Interviewer: What surface of the target does the binder cover?

Designer: A mostly helical face of an RNA polymerase sigma-70 factor, where hydrophobic patches lie among charged side chains. Every structure and binding outcome here is a computed prediction, not an assay result.

Interviewer: The target sequence is: MDQKKYRDEHLLVEQLKEGCQEAYGYLFGIYHRELCNYMTVVSGSTRVAEDIAQQTFIRLWDNRERLVVQENKLKHYIFKIAYHLFIDSKRKKKKEFELLESLKQEAYLEVADADASLFEERLKRVETEIENLPEQCKRVFIMSKKEGLKYQEISERLHISIKTVEVHIGKALKRLRAQLTIFF

The starting minibinder is: SRALILLKIQVIVVFRNLVFRRGVREIREDEDLSEEEKEEEIERLREITKDKIIDIMLRYEAAEEAQ

Backbone model:
């Protein structure tokens, strides 16, 4: 009941800056699980993710009086703390990966700000197109891409030439590429 | 875990788009290519990027179904 007021991010931030533990608990309740999920993807480990998520909320509380957060950017701010804590826990010295690492960081932060329901809708369009593939084409495509069979193995199991396997894969990819235009 | 799988896919899709955008910039700056050649290379890069996204979507979907 009282926590409906915290839907106003401005009020939530102001109460947090004043040391309101209820505001802090509300913030933890709405973001803790999602932050753990993100950091599991980032780190590859649920144990590391849970530790970083905990450190993130501790840092947020400890620095609450100095919060400078633009409107509707509180989630981004929290996730940025977490990502920086992860990077600080790792030592990256190789210049040959600097570009790729910076692009990964940008991708993680962009996803933290993104509308997940819009992405899920777009993903479902691709999944639907896979189901709409002609039957033989779909079978070859699934054996290759989901079951991990090599073209030779598919050729032997289905009693078709390797060239025919390649044609089916090419047809499937052509149709699926058309559905991916909405991501660009 | 459905939520984790969606998150992994979303991160990879955004990452691949960023890599693609960088590759497009490099192609557009290539003084050895005509404008027609640049557009052809950009389209080829786009198709390669789409194929990588398809592969990742399918691999994570298969992992979800195995759980």

Each step modifies the template, the best design so far. Does p.Lys50Arg+p.Asp51Trp, in the binder's second helix, reduce affinity?

Designer: Binder Lys50 hydrogen-bonds to target Thr181 and the Arg177 backbone, while Asp51 forms a salt bridge with Arg177. Yes, predicted affinity decreases. Trp51 reaches target Phe141, Lys145, Ile169 and Leu173, but its position loses the bridge, and Arg50 puts positive charge near Arg177. Either replacement could be responsible.

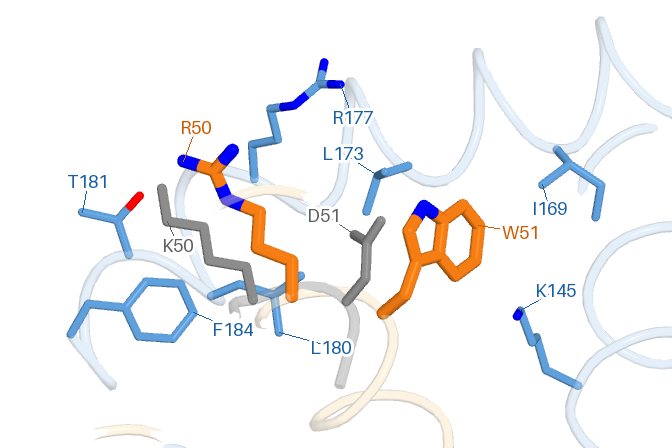
Replacements p.Lys50Arg+p.Asp51Trp near target Leu173 and Arg177, with old side chains gray, new ones orange and target residues blue. Dashes in these pictures mark polar contacts in a single prediction; a bond that most other predictions lack is treated as absent in the text.

Interviewer: Would p.Glu61Phe make a stronger or weaker candidate?

Designer: Binder Glu61, late in the second helix, pairs with target Lys146 but sits near the like-charged Glu127. Stronger, the prediction suggests, and this becomes the template. Phe61 lies against target Leu123, Val126, Glu127 and Ile130, while binder Glu65 takes over the Lys146 bridge. The ring probably covers hydrophobic surface while relieving repulsion.

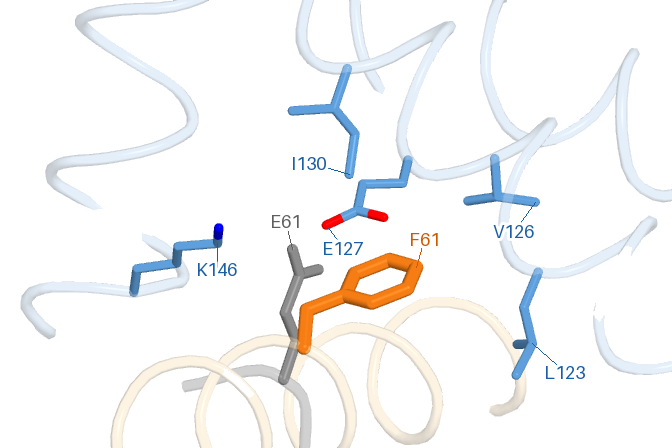
Replacement p.Glu61Phe among target Leu123, Val126, Glu127 and Ile130.

Interviewer: Where does p.Arg22His stand relative to the template?

Designer: Arg22, in the binder's first helix, touches target Leu99. Predicted binding is level, so the template stays. Histidine keeps that contact, which apparently does not require arginine.

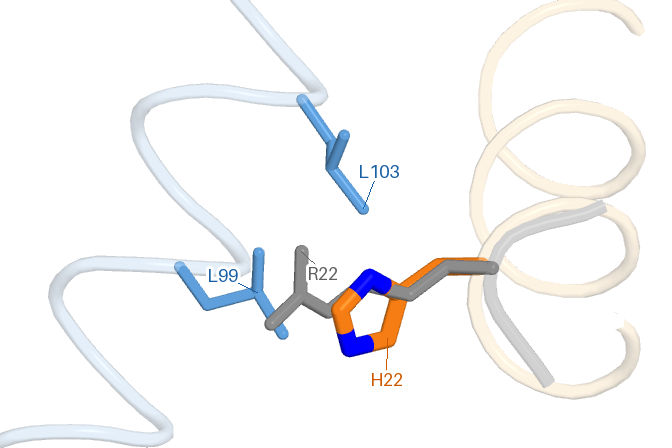
Replacement p.Arg22His beside target Leu99 and Leu103.

Interviewer: Is p.Gln10His a gain, a loss or neutral?

Designer: First-helix Gln10 rests against target Val111 and Phe119. Neutral, as modelled. Histidine meets both, so one polar side chain seems able to stand in for the other.

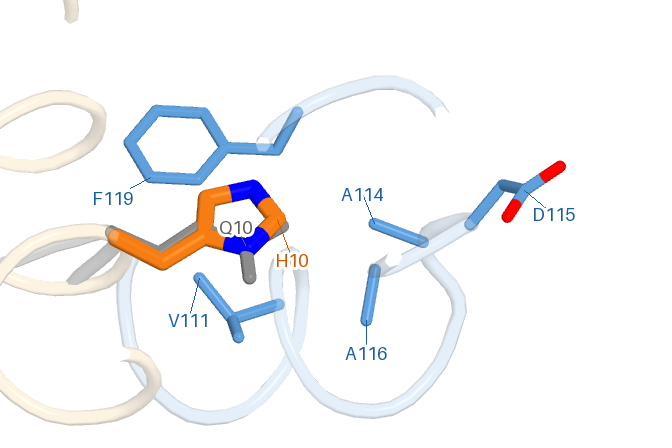
Replacement p.Gln10His beside target Val111 and Phe119.

Interviewer: Does p.Ile9Asn reduce affinity?

Designer: Binder Ile9, next door, also contacts target Phe119. Yes, predicted affinity falls sharply. No reliable bound arrangement emerges, so I cannot describe new contacts. A plausible cause is the cost of burying a polar amide where a hydrocarbon chain meets an aromatic ring.

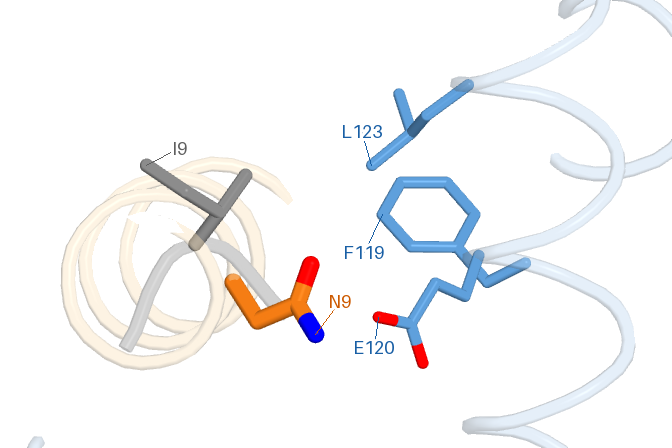
Replacement p.Ile9Asn with target Phe119, Glu120 and Leu123.

Interviewer: Is p.Ala62Asp a stronger or weaker candidate?

Designer: Second-helix Ala62 has no consistent target contact in the template. Neither; computed binding is equivalent. Asp62 adds a salt bridge to target Lys146, but the attraction may only repay the cost of drawing both charges away from water.

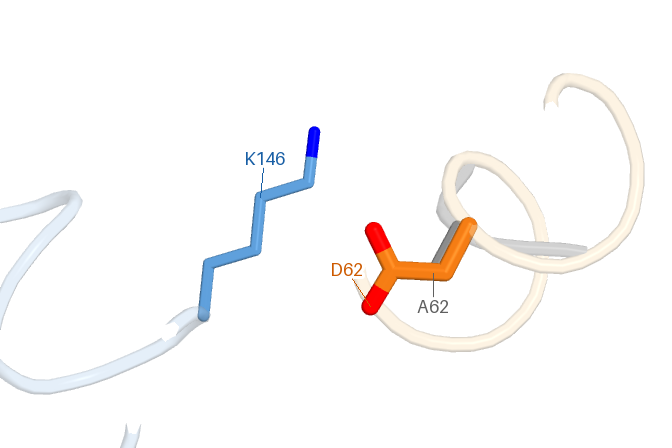
Replacement p.Ala62Asp beside target Lys146.

Interviewer: Where does p.Met57Val stand against the template?

Designer: Second-helix Met57 spans target Leu123, Val126, Leu180 and Phe183. The variant is behind in predicted binding. Valine keeps Leu123 and Val126 but seems too short to reach the others, and binder Phe61 also loses Val126 and Ile130.

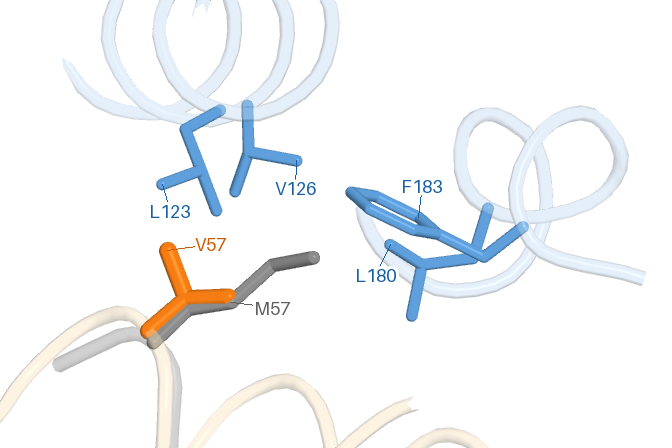
Replacement p.Met57Val among target Leu123, Val126, Leu180 and Phe183.

Interviewer: Label p.Leu58Lys as gain, loss or neutral.

Designer: Binder Leu58, on the same helix, lies against target Phe141 and Lys145. A large predicted loss. Lys58 retains only Lys145. It probably gives up a hydrophobic fit with Phe141 while bringing positive charge to an already positive area.

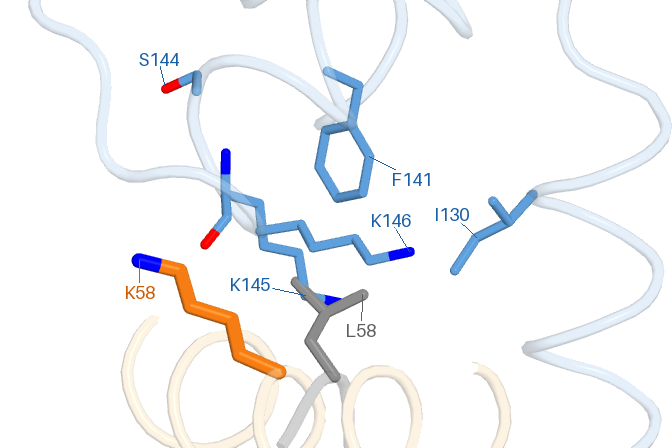
Replacement p.Leu58Lys near target Phe141, Lys145 and Lys146.

Interviewer: Does p.Arg22His+p.Lys50Met reduce affinity?

Designer: Binder Arg22 touches target Leu99; Lys50 contacts target Arg177, Leu180 and Phe184 and hydrogen-bonds to the Arg177 backbone. No, predicted affinity holds steady, and neither replacement is kept here. His22 still meets Leu99. Met50 lies along Arg177, Leu180, Thr181 and Phe184, perhaps offsetting the lost hydrogen bond with nonpolar contact.

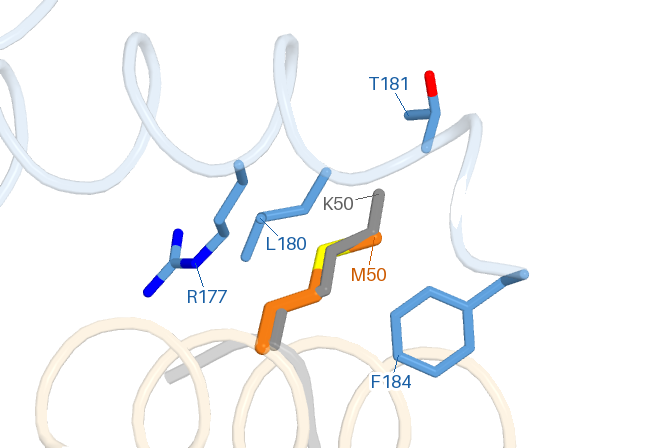
Replacement p.Lys50Met against target Arg177, Leu180, Thr181 and Phe184.

Interviewer: Would p.Leu18Ile be stronger or weaker?

Designer: First-helix Leu18 sits on target Glu106 and Ala107. Neither; it is predicted to be equivalent. Isoleucine keeps both contacts, suggesting that either branching pattern fits. Elsewhere, binder Arg21 gains a bridge to target Glu110, and binder Ile53 loses target Phe184.

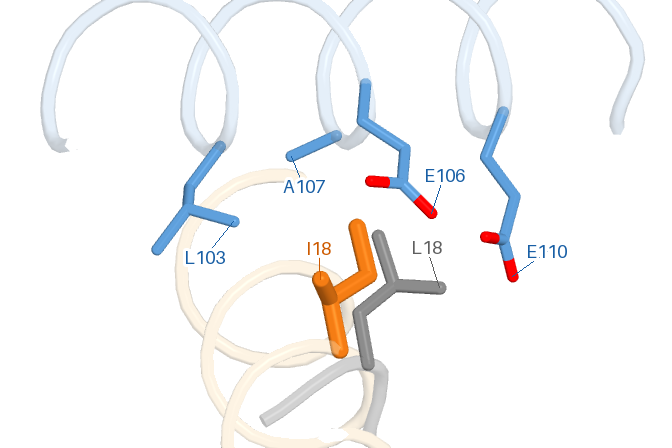
Replacement p.Leu18Ile beside target Glu106 and Ala107.

Interviewer: How does p.Asn17Val compare with the template?

Designer: First-helix Asn17 hydrogen-bonds to the backbone of target Phe183. The variant is ahead in predicted binding and becomes the template. Val17 only grazes Phe183, while binder Arg46 now meets target Phe184. These contacts do not clearly explain the improvement.

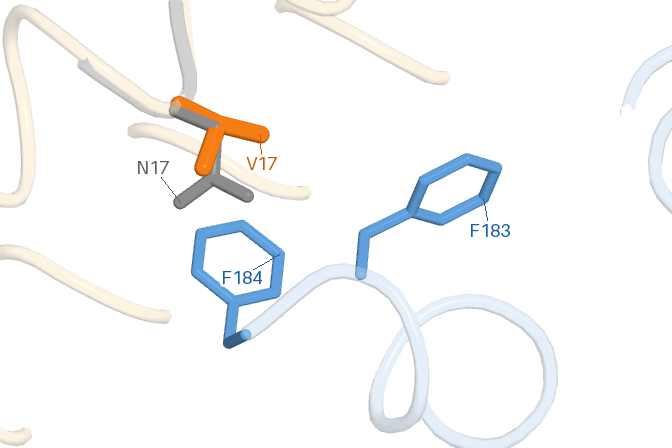
Replacement p.Asn17Val near target Phe183 and Phe184.

Interviewer: Gain, loss or neutral for p.Arg2Trp?

Designer: Arg2, at the start of the binder's first helix, forms a salt bridge with target Glu120. Neutral, by prediction. Tryptophan finds no lasting target contact, so that bridge appears dispensable.

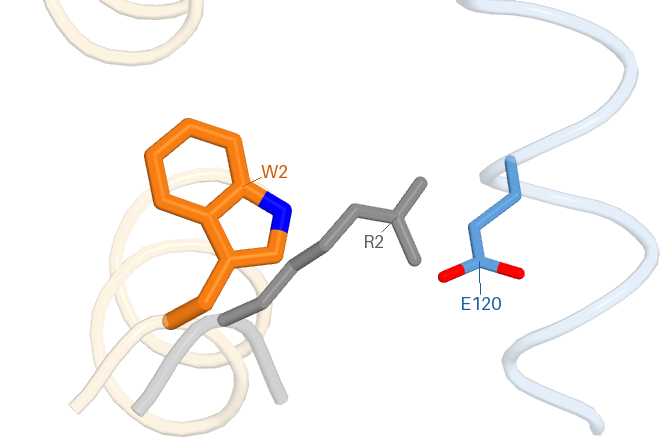
Replacement p.Arg2Trp with target Glu120.

Interviewer: Does p.Glu47Ile+p.Lys50Met reduce affinity?

Designer: In the binder's second helix, Glu47 touches target Arg177, while Lys50 contacts Arg177, Leu180 and Phe184 and hydrogen-bonds to Thr181. No, predicted affinity increases, and both enter the template. Ile47 and Met50 keep those neighbours without the hydrogen bond. Nonpolar side chains may suit this patch, including the hydrocarbon stretch of Arg177. Met50's earlier neutral pairing hints that Ile47 matters, but neither replacement is tested alone.

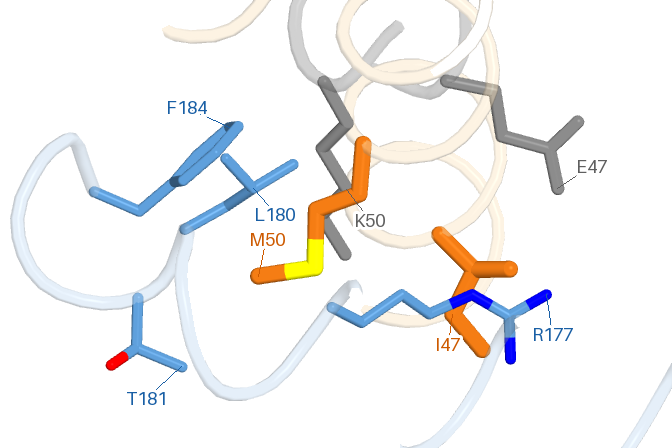
Replacements p.Glu47Ile+p.Lys50Met near target Arg177, Leu180, Thr181 and Phe184.

Interviewer: On this template, is p.Gln10His stronger or weaker?

Designer: Binder Gln10 still touches target Val111 and Phe119. Neither; modelled binding is again equivalent. Histidine preserves both contacts, which probably accounts for that, although binder Ile54 loses target Leu173.

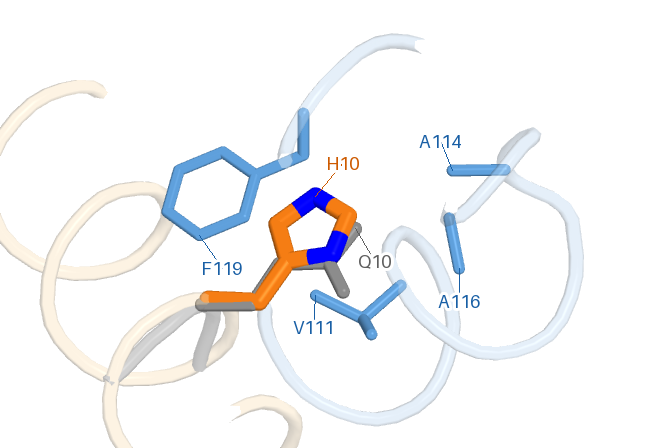
Replacement p.Gln10His near target Val111, Ala114, Ala116 and Phe119.

Interviewer: Where does p.Met57Tyr stand?

Designer: Binder Met57 now contacts target Leu123, Val126 and Leu180. The variant is predicted to fall behind the template. Tyrosine keeps the first two and adds Glu127 and Ile130, but loses Leu180, and binder Arg46, Ile54 and Tyr60 shed contacts too. Valine also misses Leu180, so methionine's flexible reach may matter more than size.

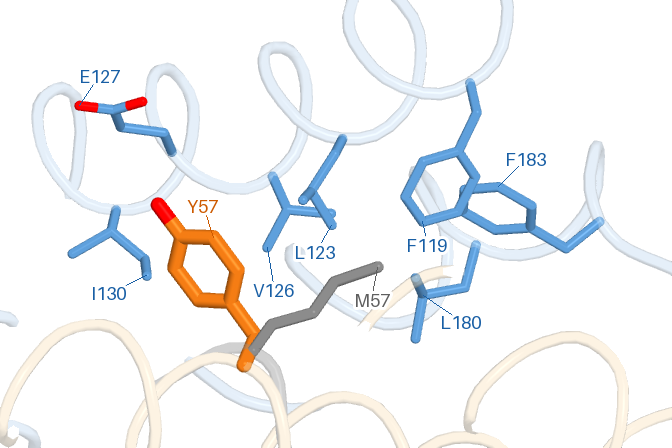
Replacement p.Met57Tyr among target Leu123, Val126, Glu127, Ile130 and Leu180.

Interviewer: Which design is best overall?

Designer: The one carrying p.Asn17Val+p.Glu47Ile+p.Lys50Met+p.Glu61Phe. It is predicted to bind far better than the start, with a confidently modelled interface.

Its sequence is: SRALILLKIQVIVVFRVLVFRRGVREIREDEDLSEEEKEEEIERLRIITMDKIIDIMLRYFAAEEAQ

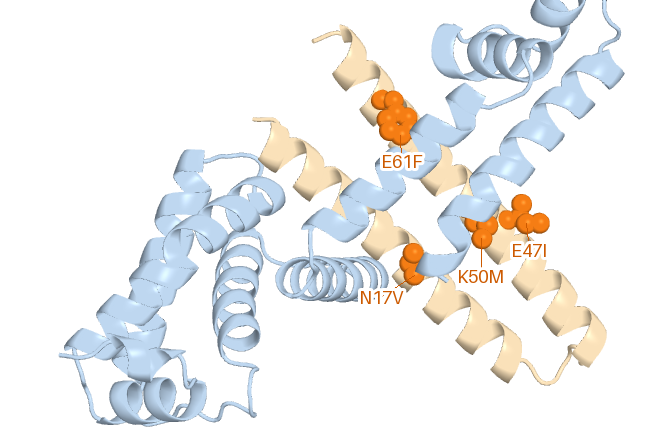
The final complex, with the target pale blue, the binder pale orange and side chains that differ from the start as orange spheres.

Interviewer: What does this target want from a binder?

Designer: The predictions favor hydrophobic side chains along both binder helices. On the first, they favor Ile9 against target Phe119, and valine over asparagine at 17, for unclear reasons. On the second, they favor flexible Met57 reaching from target Leu123 to Leu180, nonpolar Leu58 on Phe141, aromatic Phe61 over Val126 and Ile130, and Ile47 together with Met50 around Arg177.

Binder Asp51, Asp55 and Glu65 supply modelled salt bridges to target Arg177, Lys145 and Lys146 respectively, though their individual worth is untested. Binder positions 2, 10, 18, 22 and 62 tolerate the replacements tried, without benefit. The predictions disfavor a polar amide at 9 and lysine at 58 most strongly, followed by valine or tyrosine at 57 and the pairing of Arg50 with Trp51.